Scientist: Our target is bis(5'-nucleosyl)-tetraphosphatase [asymmetrical] from unclassified Candidatus Peregrinibacteria.

Target sequence: MAREHSAGIIVFRRVRDKQLYLILHYQAGHWGFPKGHIEFEETDKEAATREVAEETGIYSIDIDDNFHEELKYMFTDGDHKILKTVTFFLGETNQEEVTLSKEHKDYKWLPFNFAYKTVTFESTKELLRKADDYLNSQSDGNL

Starting minibinder: MRRLTLREKAAIVDILFMGAHRAGDAEGVAASIKAVIESMELKGKPLRELLEFLSEQAEEAEGEQREVFEEAARQVEEFIREE

Here is the predicted structure of the unmutated complex.
Amino acid sequence: MAREHSAGIIVFRRVRDKQLYLILHYQAGHWGFPKGHIEFEETDKEAATREVAEETGIYSIDIDDNFHEELKYMFTDGDHKILKTVTFFLGETNQEEVTLSKEHKDYKWLPFNFAYKTVTFESTKELLRKADDYLNSQSDGNL
Amino acid sequence: MRRLTLREKAAIVDILFMGAHRAGDAEGVAASIKAVIESMELKGKPLRELLEFLSEQAEEAEGEQREVFEEAARQVEEFIREE
């Protein structure tokens, strides 16, 4: 079984007591997180960091060591079955400025409720909820 | 015109299943296919290659995954005819 692997980061900033999530508007019309294919001998984290930098210009990200989520899909290429996986990390940045690649037409920094309404696909909404629940549990549950 | 690469096929499947979780989820498929079609057109890839790929996946898949691929293929075919 052959494999295709992508990685991305749910990127957030802390402003006062709130998490603001980075949501990208793809030229294809949907809103989601930055991600892309693993290249050469990259680790998942190296690929995710590189893709965020390429797509958004954000280079300073502290990736959480205890959060990752995987999405898995199967498809066929000729006679070969392919396992597609996407790994999402969670990462904090202090960079507010975003420089988009040509694949994107807009971006927003949004608190959870607005981010949840803005991301297009149900799997993306589920990832965002898991990330927000995780971050809120780290602040000792007094939220 | 170039054939779809493995990387492009993987990206198509990723988008499709981000929006469509189960059989009968035509609205999820519609949202995903809209994004896939736009991506194909932005990259100059022919939609007939997309249709062929989705049809092949539908022939090989089973259960709910097959139904998702079948619905996706139907929607791409309808889009092509309406152009």

Colleague: All structures and binding effects here are computed, and only experiments could confirm them.

Scientist: What happens to binding in the Ala35 to Val variant?

Colleague: It is predicted to go up. In the binder's second helix, Ala35 rests against target His30. Valine keeps that contact and also reaches target Phe121, so its branched side chain probably covers more nonpolar surface. This variant becomes the parent sequence.

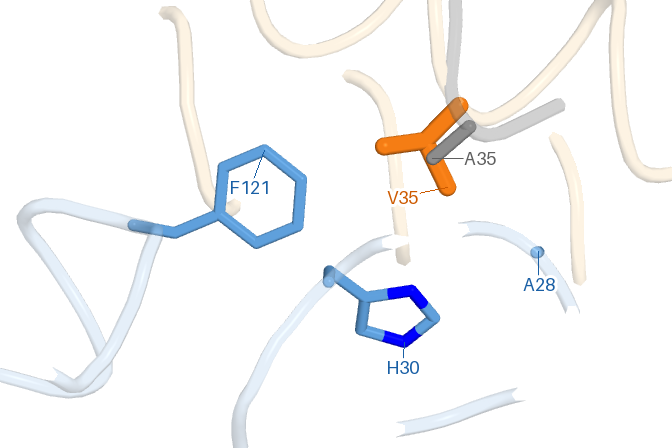
Ala35 to Val, with the old side chain gray, the new one orange, and target Ala28, His30 and Phe121 blue. Here and below, any dashes link polar atoms that lie close in one sampled model; the discussion ignores those that don't recur across predictions.

Scientist: Would swapping the parent sequence for the Gln57 to Tyr variant improve our hit?

Colleague: No, a large setback is predicted. Gln57, in the binder's third helix, lies against target Thr76 and hydrogen-bonds to its backbone. With tyrosine, no reliable bound arrangement emerges. A bulky ring may be unable to reproduce the flexible amide's bond.

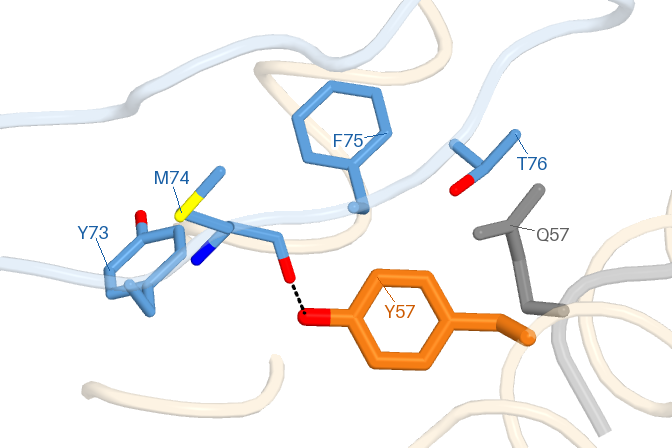
Gln57 to Tyr, shown with target Tyr73, Met74, Phe75 and Thr76.

Scientist: What happens when the binder carries Leu6 to Pro and Arg7 to Tyr?

Colleague: Predicted binding deteriorates sharply. In the binder's first helix, Leu6 nestles among target Glu4, Phe75, Asp77 and Ile82, while Arg7 meets target His37. The variant cannot be placed with confidence. Proline could distort the helix, but either mutation might be responsible.

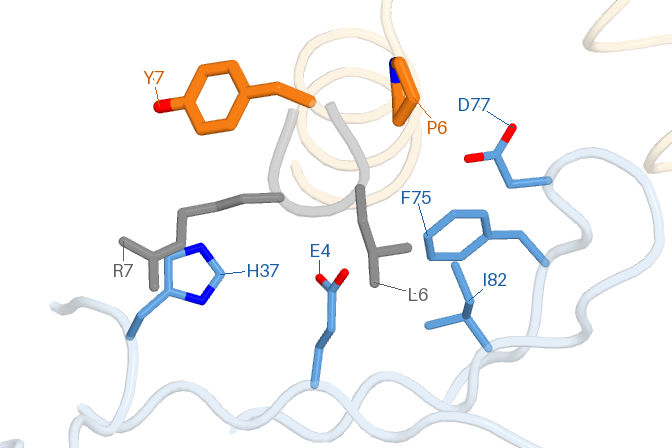
Leu6 to Pro and Arg7 to Tyr, with target Glu4, His37, Phe75, Asp77 and Ile82.

Scientist: I'm tempted to drop Gln65 to Trp from the panel. Would that mean missing a better binder?

Colleague: No, drop it; computed binding declines steeply. Gln65, in the binder's fourth helix, hydrogen-bonds to the backbone of target Met74. Tryptophan leaves the docking uncertain, perhaps because its large ring cannot fit where the amide bonds.

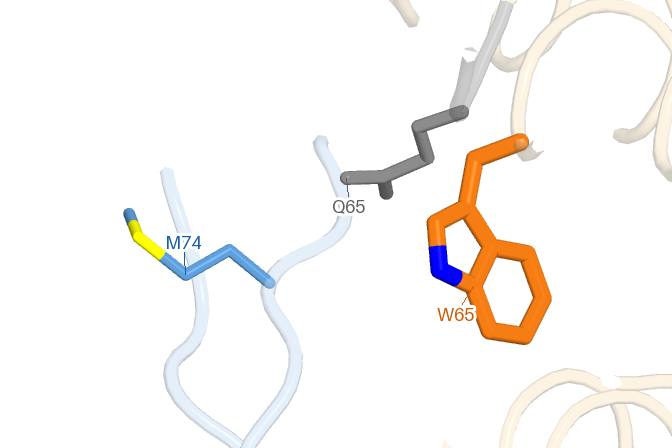
Gln65 to Trp, shown with target Met74.

Scientist: Can Gln57 to His be regarded as beneficial for engaging the target?

Colleague: No, it is predicted to be highly detrimental, again without a dependable binding mode. Histidine is smaller than tyrosine and can form hydrogen bonds, which suggests that the backbone of target Thr76 needs a partner with glutamine's reach and geometry.

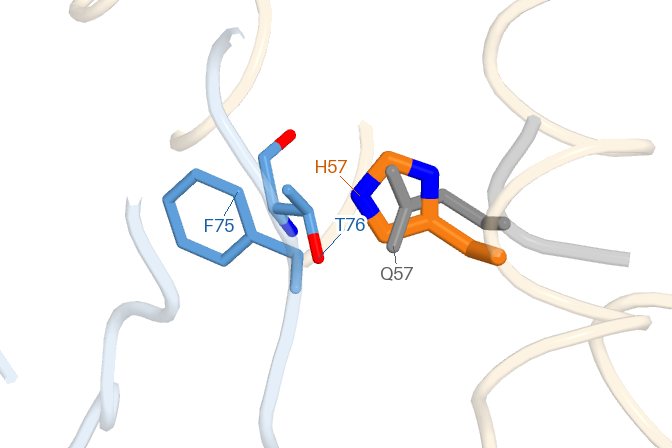
Gln57 to His, shown with target Phe75 and Thr76.

Scientist: How does binding fare in the Phe17 to Tyr variant?

Colleague: It is expected to go down. Either ring, on the binder's first helix, leans on target Tyr73. Binder Asp14 gains a hydrogen bond to that tyrosine and a salt bridge to target Lys84, but binder Ala10 loses target Glu4 and Lys84, and binder Glu38 loses target Ala28. The added hydroxyl may nudge the interface into a poorer fit.

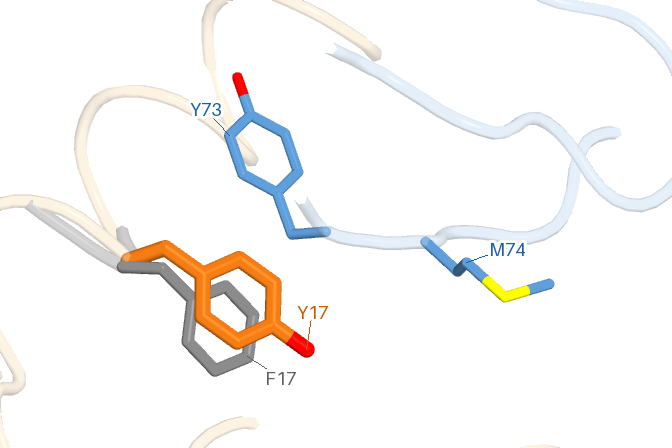
Phe17 to Tyr, shown with target Tyr73 and Met74.

Scientist: Would trading the parent sequence for the Val13 to Asn variant improve things?

Colleague: No, the prediction is a major setback. Val13, in the binder's first helix, sits against target Tyr73 and Phe75, and asparagine yields no trustworthy complex. Burying a polar amide against those rings probably costs its bonds to water.

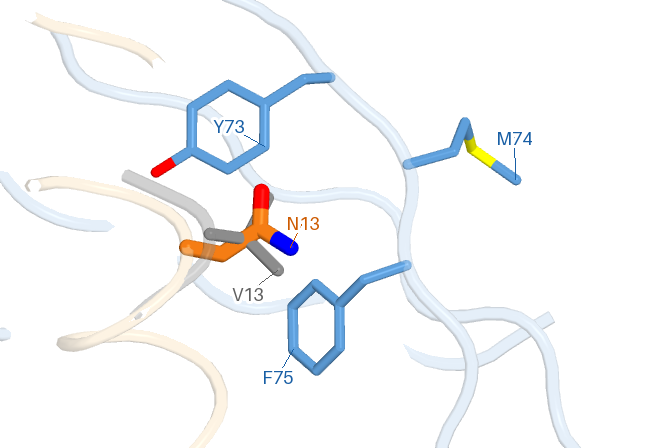
Val13 to Asn, shown with target Tyr73, Met74 and Phe75.

Scientist: What happens when the binder carries Leu6 to Arg?

Colleague: Modelled binding deteriorates badly, and the binder's placement becomes unclear. Although target Glu4 and Asp77 are acidic, a positive charge apparently cannot replace leucine's nonpolar fit against target Phe75 and Ile82.

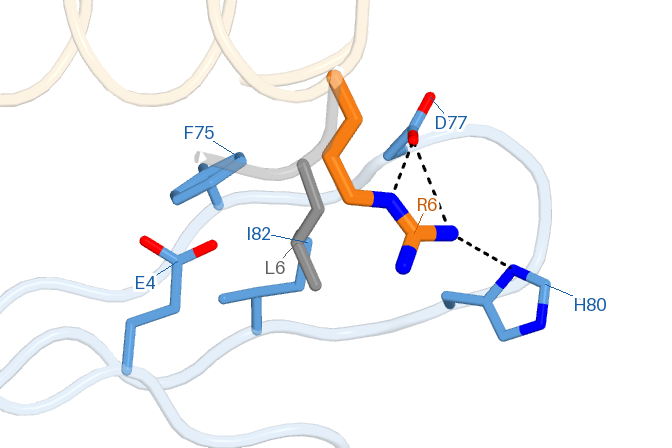
Leu6 to Arg, shown with target Glu4, Phe75, Asp77, His80 and Ile82.

Scientist: I'm tempted to drop Glu38 to Lys. Would I miss a better binder?

Colleague: Yes, keep it; it is predicted to bind better. Both side chains touch target Ala28 from the binder's second helix, so the contacts don't explain the gain, though the charge reversal may help at longer range. Lys38 joins the parent sequence.

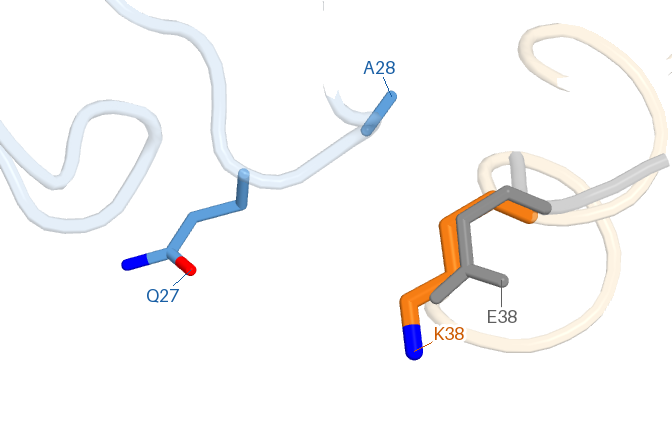
Glu38 to Lys, shown with target Gln27 and Ala28.

Scientist: Can Val13 to Ala with His21 to Pro be regarded as beneficial?

Colleague: Yes, the pair is predicted to help. Binder Ala13 still meets target Tyr73 and Phe75. In a binder loop, His21 contacts target Glu122 and hydrogen-bonds to the backbone of target Ser123, whereas proline only grazes that serine. Binder Asp14 gains hydrogen bonds to target Tyr73, while binder Ala10 loses target Glu4 and Lys84. The smaller alanine may let the helix settle differently, but neither mutation can be credited alone. Both carry forward.

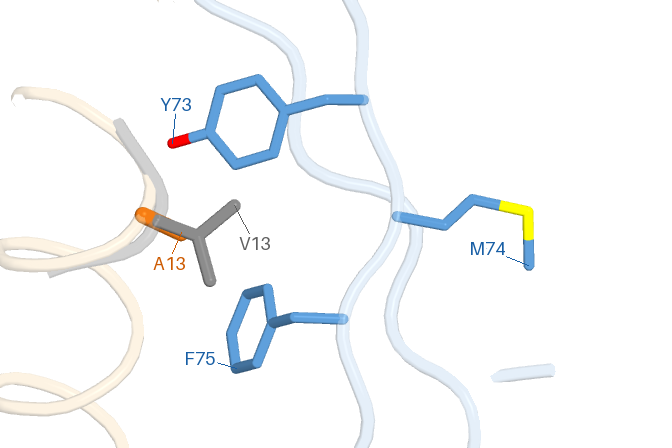
Val13 to Ala, shown with target Tyr73, Met74 and Phe75.

Scientist: What happens to binding in the variant with Ala10 to Pro and Gln57 to Arg?

Colleague: It is predicted to fall a long way. Ala10, in the binder's first helix, rests on target Phe75, which proline hardly reaches. Arg57 trades the backbone bond at target Thr76 for a salt bridge to target Asp77 and contact with Gly78. The binder shifts, pulling its Leu6 off target Phe75, Asp77 and Ile82. Helix distortion, the lost bond, or both could be responsible.

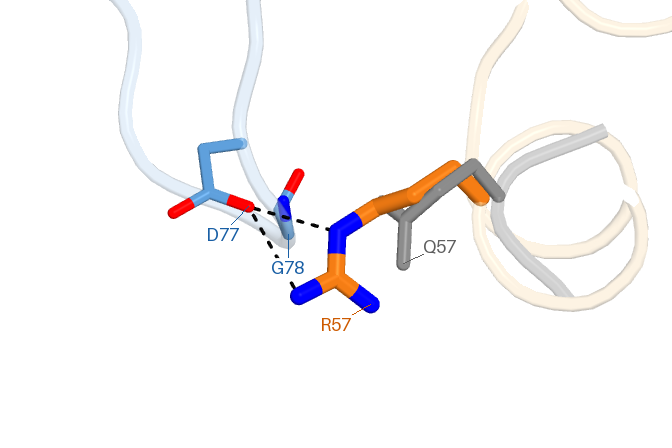
Gln57 to Arg, with the old binder laid onto the new pose, beside target Asp77 and Gly78.

Scientist: Would switching to the variant with Ala10 to Leu and Ala31 to Lys improve our hit?

Colleague: No, it's predicted to be a lateral change. Binder Leu10 keeps target Phe75 and adds Glu4, Lys84 and a backbone hydrogen bond with Tyr73. Position 31, in the binder's second helix, only brushes the target either way. Binder Leu6, Lys9 and Ala13 lose some packing, possibly cancelling the gains. The parent sequence stays.

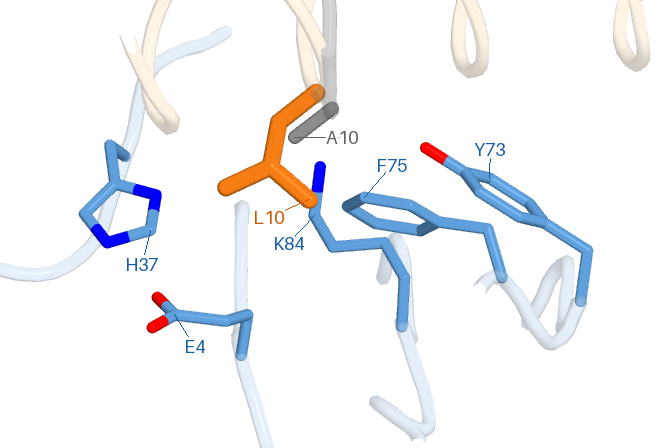
Ala10 to Leu, shown with target Glu4, His37, Tyr73, Phe75 and Lys84.

Scientist: What happens when the binder carries Leu42 to Phe?

Colleague: Binding is expected to deteriorate. Leu42, in the binder's second helix, lies against target Gln27, while phenylalanine finds no lasting contact. The flat ring presumably suits this spot less well.

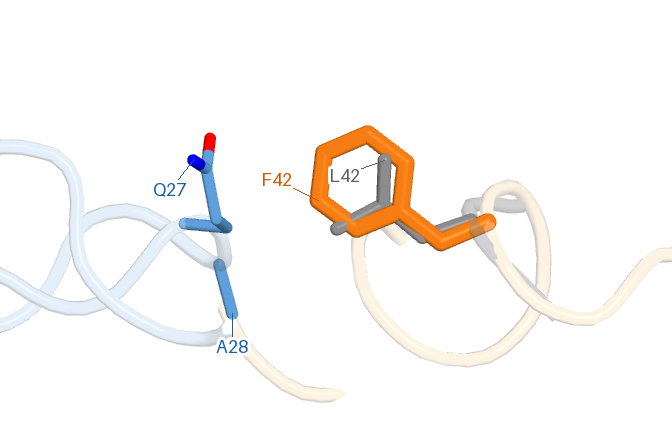
Leu42 to Phe, shown with target Gln27 and Ala28.

Scientist: If I dropped Ala10 to Ser with Ala11 to Asp, would I miss a better binder?

Colleague: Yes, keep the pair; computed binding improves. Binder Ser10 retains target Phe75 and hydrogen-bonds to target Lys84. Its neighbor Ala11 has no stable contact, but aspartate there hydrogen-bonds to target His37. Binder Met18 also gains target Phe88. The new polar partners plausibly help, though their shares are unknown. Both enter the parent sequence.

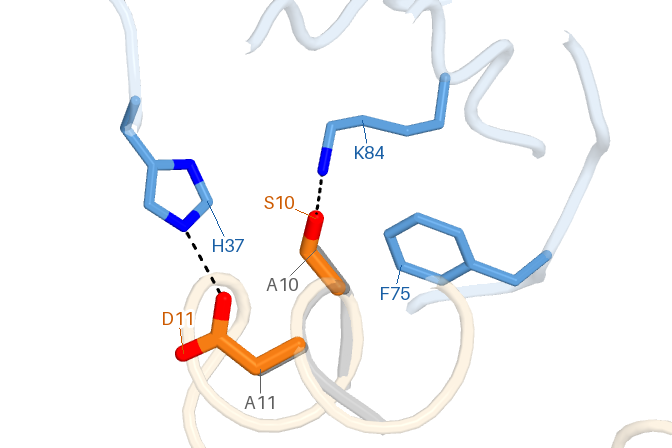
Ala10 to Ser and Ala11 to Asp, with target His37, Phe75 and Lys84.

Scientist: Can Ala13 to Asn be considered beneficial?

Colleague: No, it is predicted to be detrimental. Asparagine now keeps contact with target Tyr73 and Phe75, but despite gains elsewhere, binder Asp14, Gln57 and Gln65 lose packing against those rings. Again, an amide seems ill suited to this position.

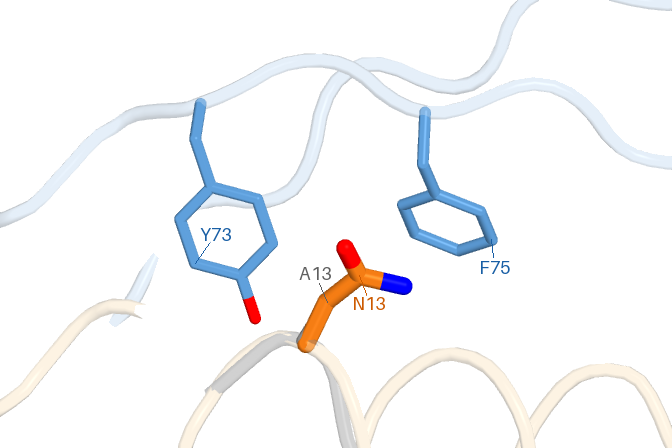
Ala13 to Asn, shown with target Tyr73 and Phe75.

Scientist: What happens to binding in the Glu56 to Arg variant?

Colleague: It is expected to stay put. Neither side chain, on the binder's third helix, holds on to the target. Binder Phe53 picks up target Phe75 without evident benefit, so the parent sequence is unchanged.

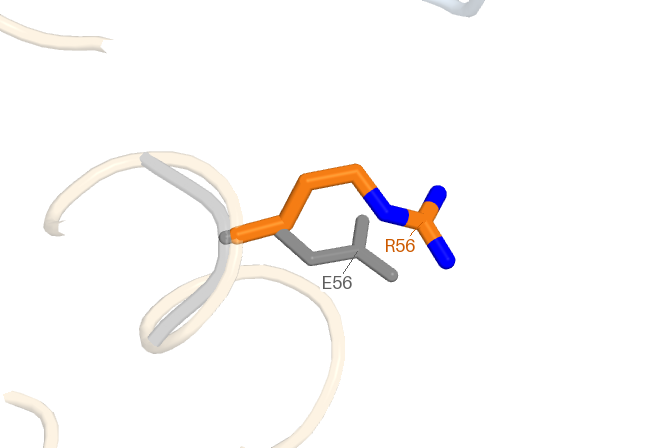
Glu56 to Arg, with no target residue close enough to draw.

Scientist: Would swapping in Glu56 to Arg together with Phe69 to Tyr improve our hit?

Colleague: No, the prediction is a sideways move. Binder Arg56 now hydrogen-bonds to the backbone of target Gly78. Phe69, in the binder's fourth helix, skims target Met74 and Phe75, while tyrosine bonds to the Met74 backbone. Binder Leu6 loses target Ile82, and the new bonds may merely replace bonds to water. Neither mutation is kept.

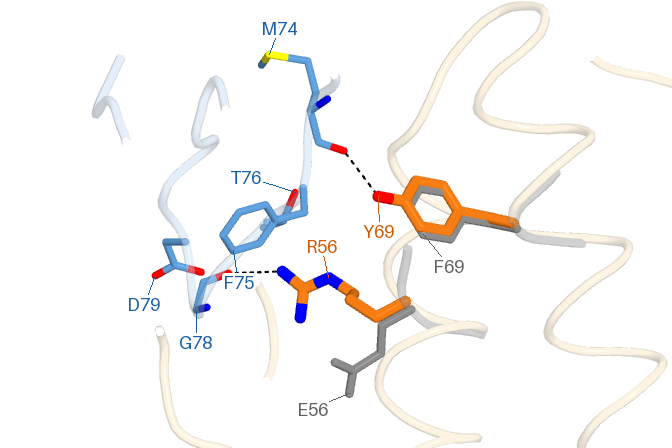
Phe69 to Tyr and Glu56 to Arg, with target Met74, Phe75, Thr76, Gly78 and Asp79.

Scientist: Which design comes out best overall?

Colleague: The one carrying Ser10, Asp11, Ala13, Pro21, Val35 and Lys38. It is predicted to bind far better than the start, with a confidently modelled interface.

Final sequence: MRRLTLREKSDIADILFMGAPRAGDAEGVAASIKVVIKSMELKGKPLRELLEFLSEQAEEAEGEQREVFEEAARQVEEFIREE

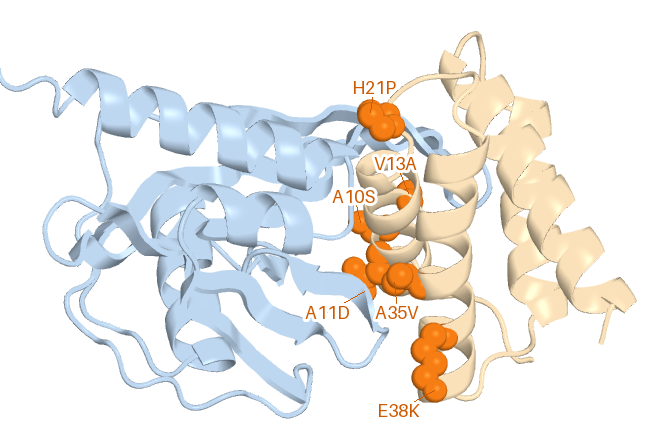
The final complex, with the target pale blue, the binder pale orange, and side chains that differ from the start as orange spheres.

Scientist: So what does this target want from a binder?

Colleague: The predictions favor nonpolar binder residues around target Tyr73 and Phe75: Leu6, Phe17 and a small side chain at 13. They favor binder Gln57 and Gln65 for bonding to that strand's backbone, Val35 against target His30 and Phe121, and Lys38 and Leu42 by target Ala28 and Gln27. Binder Ser10 and Asp11, facing target Lys84 and His37, are supported only as a pair, as are Ala13 and Pro21.

In the model, binder Lys9 pairs with target Asp77, binder Asp14 with target Lys35 and Lys84, and binder Met18 lodges among target Leu71, Phe88 and Phe121, though no variant tests these positions.

The predictions disfavor rings at binder positions 42, 57 and 65, arginine at 6, asparagine at 13 and tyrosine at 17. Prolines in the first helix look risky too, although each appears only alongside another mutation.